# Sequence variation in a nanobody designed against RidA

The target is the bacterial enamine deaminase RidA.

Target sequence: MFYKLKSYFFCNLHFFEESDKVKRINLSSEYEKSRSYSSAVVSEGGRTIWLAGHFATEETTGKSLIGDFDGQVRSVFHKLSVTLAQVDASLSDIVSMTCFITDVTNNIRFVEIRKEFFQNDKFPASALVTVSALNRPEMLIEIQAVAVSKS

Starting nanobody sequence (numbered sequentially, not by an antibody scheme): EVQLVESGGGLVQPGGSLRLSCAASGFTFSNYAMGWFRQAPGQEREFVAWILALDGFIYYSDSAKGRFTISRDNAKNTVYLQMNSLKPEDTGVYFCAKDDVRPAFGSLYASWGQGTQVTVSS

Every structure and binding outcome described here is predicted by computation rather than measured.

## 1. F57I, P103G and A104P

The nanobody mutations F57I, P103G and A104P together send computed binding sharply down from that of the starting design, which remains the incumbent. In the incumbent, Phe57 of CDR2 lies against target Leu91, Phe117, Phe118 and Gln119, whereas Pro103 and Ala104 of CDR3 make no persistent contact. The variant cannot be placed reliably on RidA, so its contacts are unknown. Either the smaller side chain at position 57 or altered flexibility in CDR3 could be responsible.

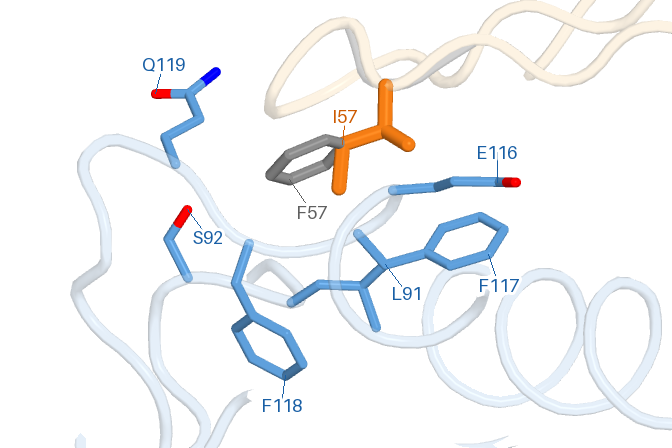
F57I, with the variant laid onto the incumbent's pose, showing the old side chain in gray, the new one in orange and target residues, including Leu91, Phe117, Phe118 and Gln119, in blue. Here and below, any dashes link polar atoms that lie close in one sampled model; the text goes by what most predictions agree on, which may be fewer bonds.

## 2. F105G

With F105G, predicted binding is essentially unchanged. Neither phenylalanine nor glycine at this CDR3 position engages the target consistently, which suggests that the ring contributes little in this background. The mutation is not retained.

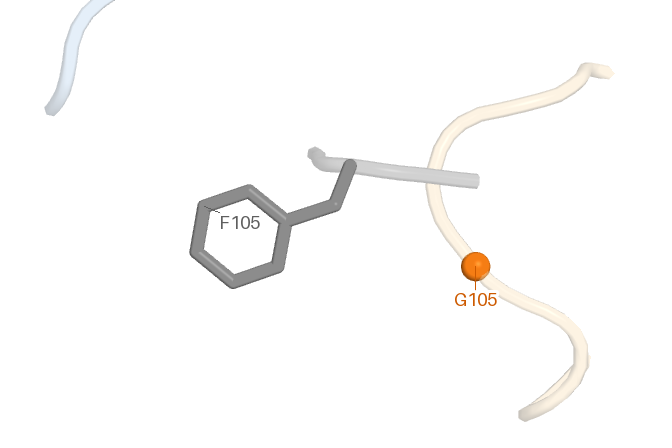
F105G, with the old binder laid onto the new pose and no target residue near enough to be drawn.

## 3. L52S, A104H and A110L

Combining L52S, A104H and A110L is expected to reduce affinity, and the incumbent is kept. Leu52 of CDR2 originally rests against target His78, Ser81 and Phe117. In CDR3, Ala110 meets target Thr60, while Ala104 has no regular partner. No dependable binding mode emerges for the variant. Serine may leave a partly nonpolar site underfilled, or the new leucine may crowd target Thr60, but the effects cannot be separated.

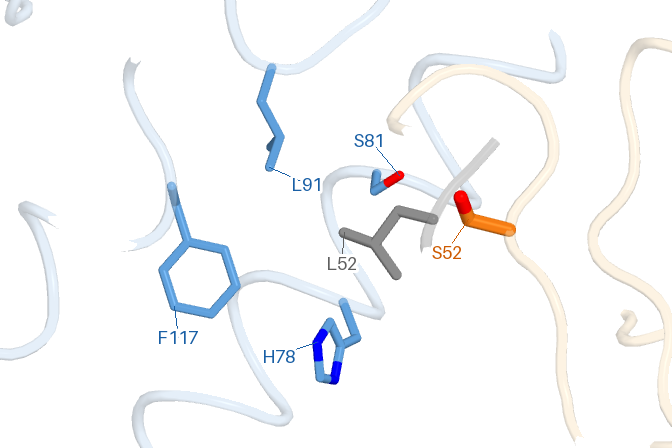
L52S beside target His78, Ser81, Leu91 and Phe117.

## 4. P103G

P103G alone is expected to give a much weaker binder and is discarded. Contacts do not explain this: Pro103 of CDR3 has no lasting interaction with the target, and the variant's placement is uncertain. Proline restricts the backbone whereas glycine frees it, so Pro103 may hold the loop in a shape suited to binding. This mutation could also account for the loss in variant 1.

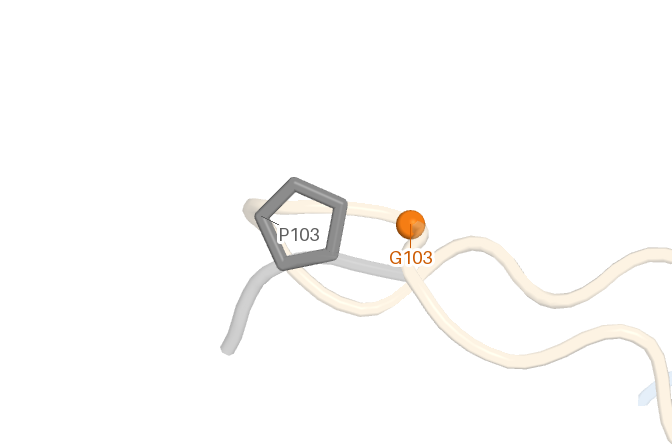
P103G, with the variant laid onto the incumbent's pose and no target residue within drawing range.

## 5. N31R, I58S and F105W

With N31R, I58S and F105W, predicted binding is improved, and all three pass into a new incumbent. In CDR1, Asn31 only grazes target Ala85, whereas the longer, positively charged Arg31 forms a salt bridge with target Asp88. Position 58 of CDR2 has no stable contact before or after, and Trp105 of CDR3 merely brushes target Phe55. The salt bridge is the most visible explanation, although no variant isolates its contribution.

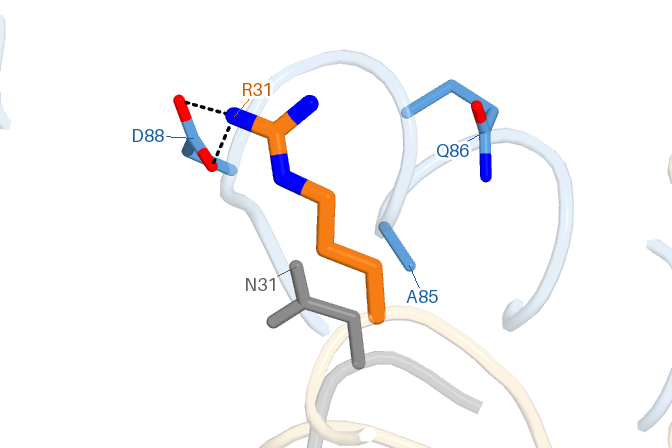
N31R beside target Ala85, Gln86 and Asp88.

## 6. F57I and Y109F

F57I paired with Y109F leaves computed binding about where it was, so the incumbent stands. Binder Ile57 keeps the contacts with target Leu91, Phe117 and Gln119 but gives up Phe118. Residue 109 of CDR3 skims target Thr60 with or without its hydroxyl.

Elsewhere, binder Arg31 gains a hydrogen bond to the backbone of target Ala85, while binder Ala104 loses the packing on target His54 and the backbone hydrogen bond to target Lys79 that it has in the incumbent. An aliphatic residue appears to be an adequate substitute for the ring at position 57.

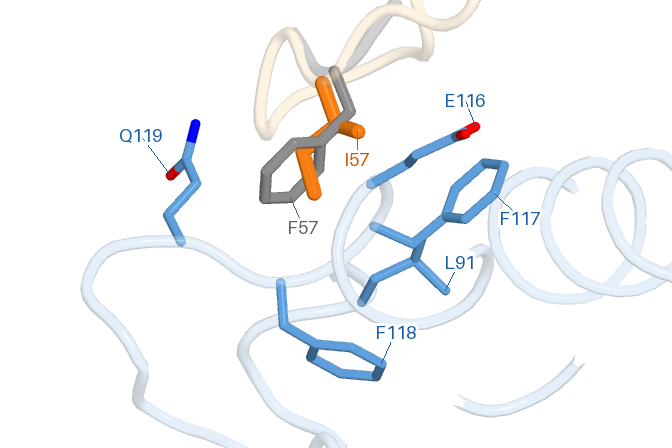
F57I beside target Leu91 and the stretch from Glu116 to Gln119.

## 7. W50L, L108W and Y109P

W50L, L108W and Y109P together are expected to reduce affinity greatly, and none is kept. In the incumbent, Trp50 of CDR2 spans target Thr60 and His78, Leu108 of CDR3 sits against target His78 and Lys79, and binder Tyr109 lightly touches target Thr60. The variant has no trustworthy pose. Shrinking one neighbor of target His78 while enlarging another may spoil the fit, and proline could also distort CDR3.

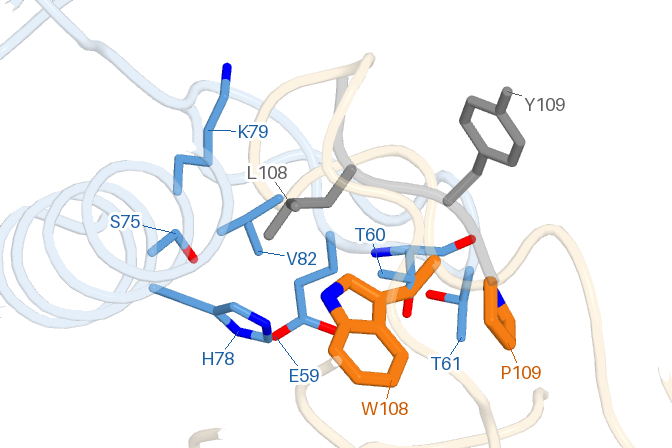
L108W and Y109P, with the variant laid onto the incumbent's pose, near target residues including Thr60, His78 and Lys79.

## 8. L52K

The single mutation L52K drives computed binding far down and is rejected. Binder Leu52 covers target His78, Ser81 and Phe117, but with lysine the complex is too uncertain for contacts to be assigned. A plausible reading is that this site, flanked by aromatic rings, suits a branched hydrocarbon and offers little compensation for burying a charge.

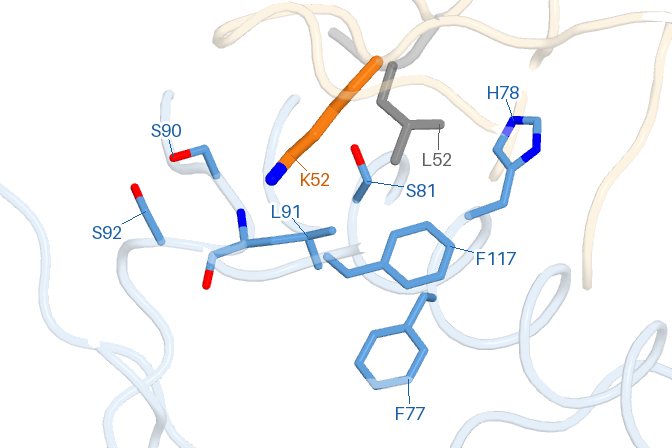
L52K, with the variant laid onto the incumbent's pose, among target residues including His78, Ser81 and Phe117.

## 9. F57I and V101S

F57I combined with V101S is expected to enhance affinity, and this variant becomes the incumbent. Binder Ile57 again retains target Leu91, Phe117 and Gln119 while releasing Phe118. In CDR3, Val101 contacts target Val82 and Gln86; the smaller Ser101 keeps only the former, and binder Pro103 now meets the latter. Binder Ala33 loses its contact with target His78, and binder Asp55 its hydrogen bonding to target Ser92.

These contacts do not readily explain a gain. Since F57I is part of the neutral variant 6, V101S may be helping CDR3 to settle, but neither mutation is tested alone.

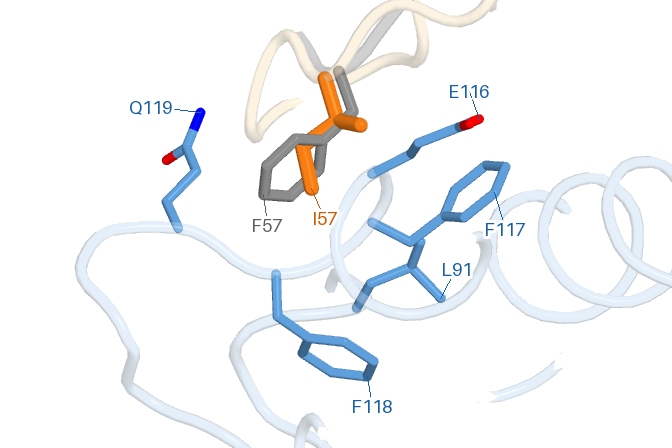
F57I with target Leu91, Glu116, Phe117, Phe118 and Gln119.

## 10. Y59W, P103D and L108W

The variant carrying Y59W, P103D and L108W is expected to be a far weaker binder, leaving the incumbent in place. Tyr59 of CDR2 lies against target Arg74, His78 and Phe117 and hydrogen-bonds to that histidine. In CDR3, Pro103 now touches target Thr83 and Gln86, and Leu108 meets target Thr60, His78 and Lys79.

The new residues cannot be located with confidence. The tryptophans may be too bulky, and aspartate removes the proline constraint implicated by variant 4, so several causes are possible.

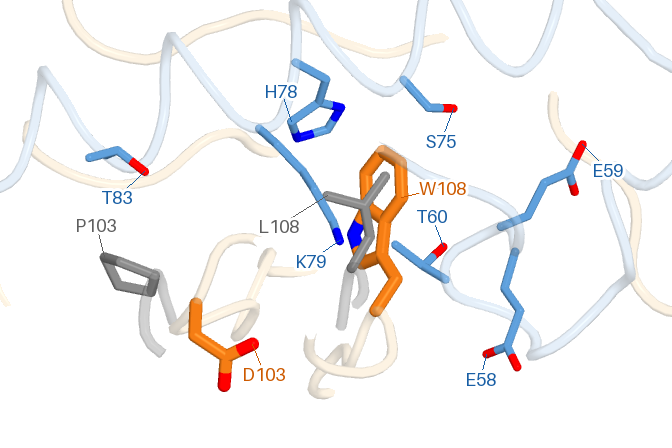
L108W and P103D near target residues including Thr60, His78, Lys79 and Thr83.

## 11. G106Q

G106Q makes no appreciable difference to predicted binding and is not adopted. This CDR3 residue hydrogen-bonds to target Lys79 through its backbone, which glutamine does as well as glycine. The added side chain finds no partner of its own, and binder Pro103 loses its contact with target Gln86.

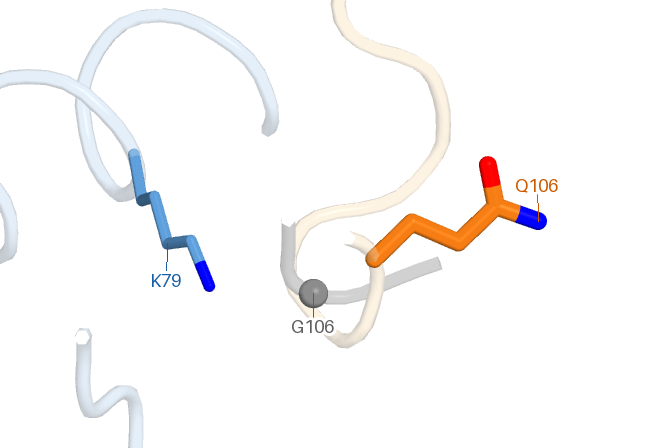
G106Q beside target Lys79.

## 12. W105G

With W105G, computed binding goes up by a large margin, establishing a new incumbent. Binder Trp105 has no sustained target contact by this stage, whereas Gly105 hydrogen-bonds through its backbone to target Lys79. The backbone of binder Arg102 also gains a bond to this lysine, while that of binder Gly106 loses its own. In addition, binder Asp99 packs against target His78, and binder Arg31 bonds to the backbone of target Ala85.

Glycine may let CDR3 turn its carbonyl groups toward the lysine's positive charge. Because glycine at the same position brings no benefit in variant 2, the gain probably depends on the intervening mutations, on relief from tryptophan's bulk, or on both.

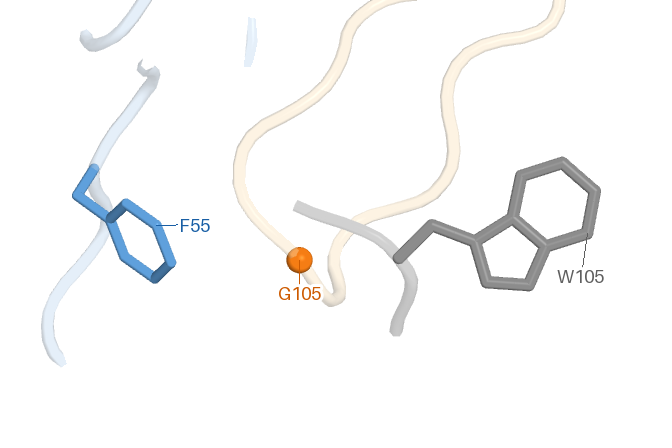
W105G near target Phe55, with the old binder laid onto the new pose.

## 13. R31W, I57A and Y59I

After R31W, I57A and Y59I, predicted binding is severely reduced, and the incumbent is retained. Each mutation replaces an engaged binder residue: Arg31 bonds to target Ala85 and Asp88, Ile57 contacts target Phe117 and Gln119, and Tyr59 meets target Arg74, His78 and Phe117. No reliable arrangement is found for the variant. Tryptophan cannot form the salt bridge, alanine offers less surface and isoleucine lacks tyrosine's ring and hydroxyl, so any of them may contribute.

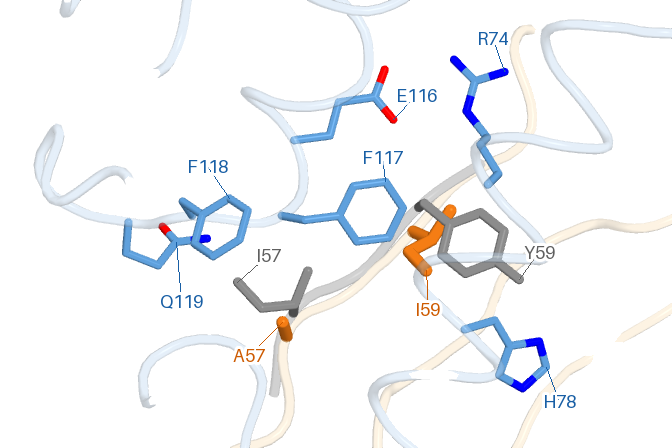
Y59I and I57A near target residues including Arg74, His78, Phe117 and Gln119.

## 14. W50R, G106P and S107T

Introducing W50R, G106P and S107T takes computed binding steeply down, and the set is dropped. Binder Arg50 stays against target His78 and forms a salt bridge with Glu59, but lacks tryptophan's contact with target Thr60. Binder Pro106 preserves glycine's backbone bonding to target Thr57 and Glu58 and adds packing on target Phe55 and Arg136. Binder Thr107 still engages target Glu58, without serine's backbone bond to target Lys79.

Further away, binder Arg31 and Tyr59 lose their hydrogen bonds to target Ala85 and His78, respectively, and binder Ile57 leaves target Gln119. The new contacts seem to come at the expense of the wider fit.

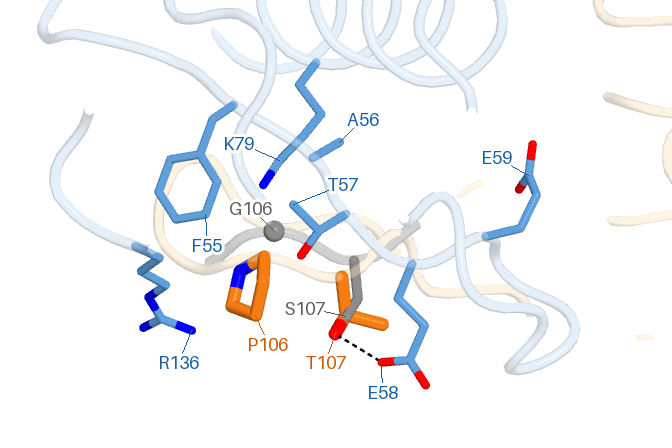
G106P and S107T near target residues including Phe55, Thr57, Glu58, Lys79 and Arg136.

## 15. L52Q

L52Q is expected to reduce affinity substantially and is not carried forward. It replaces the leucine that contacts target His78, Ser81 and Phe117, and leaves the binding mode unresolved. Glutamine is neutral, so charge alone cannot explain the sensitivity of this position. A need for nonpolar packing would fit glutamine, lysine and, less directly, the serine in variant 3.

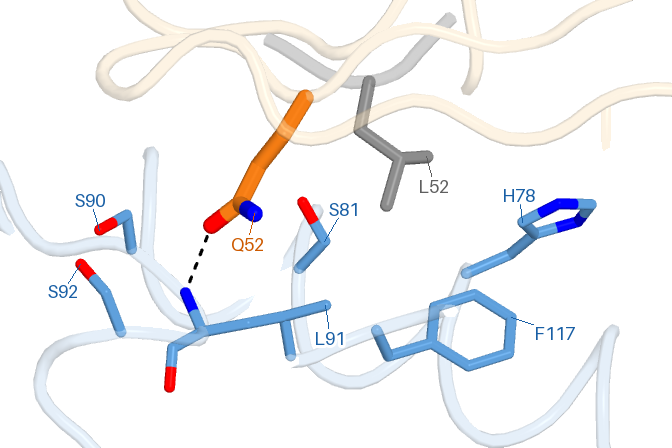
L52Q among target residues including His78, Ser81, Leu91 and Phe117.

## 16. S101Y and S107N

S101Y with S107N is expected to make a much weaker binder, so the incumbent holds. Binder Ser101 only just reaches target Val82, whereas tyrosine presses against both Val82 and Lys79. Binder Asn107 keeps a hydrogen bond to target Glu58 but loses serine's packing there and its backbone bond to target Lys79.

Also lost are the bonds from binder Arg102 to target Lys79 and from binder Arg31 to target Ala85, and the contact of binder Pro103 with target Gln86. One or both larger side chains may disturb the way CDR3 surrounds the lysine.

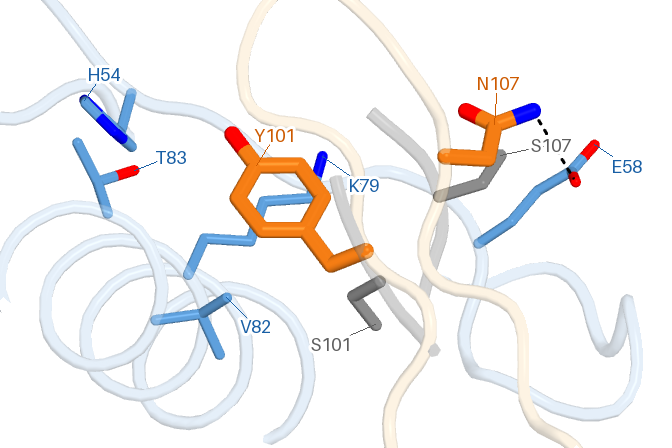
S107N and S101Y near target His54, Glu58, Lys79, Val82 and Thr83.

## The best design and what the predictions favor

The best design overall is variant 12, whose predicted binding is greatly improved over the start. Its net mutations are N31R, F57I, I58S, V101S and F105G.

Final sequence: EVQLVESGGGLVQPGGSLRLSCAASGFTFSRYAMGWFRQAPGQEREFVAWILALDGISYYSDSAKGRFTISRDNAKNTVYLQMNSLKPEDTGVYFCAKDDSRPAGGSLYASWGQGTQVTVSS

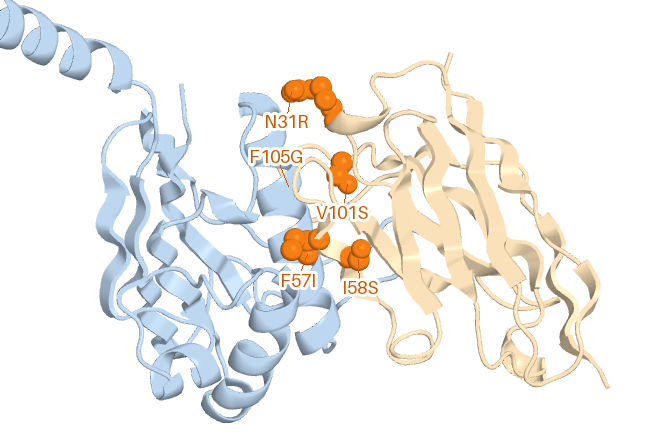
The whole final complex, with the target in pale blue, the binder in pale orange and side chains that differ from the start as orange spheres.

The predictions favor a binder that encloses target His78 and the nearby Phe117 with nonpolar and aromatic side chains. Binder Leu52 has the clearest support. Trp50, Tyr59 and Leu108 complete this part of the binder, although they are only mutated in combinations, and Tyr59 and Asp99 supply hydrogen bonds to the histidine. Position 57 accepts either phenylalanine or isoleucine. Toward the edges, the models favor a positive Arg31 opposite target Asp88, while the unvaried framework residues Phe37, Arg45 and Trp112 rest on target Thr61.

In CDR3, the predictions favor a loop that presents its backbone to target Lys79, Thr57 and Glu58. This goes with proline at 103, small residues at 101 and 107 and, in the final background, glycine at 105. The changes to avoid are polar or charged residues at 52 and loss of Pro103. On the less direct evidence of combined mutations, the predictions also disfavor replacing Trp50 or Tyr59 and adding bulk at 101, 107 or 108, even where a larger side chain makes new contacts.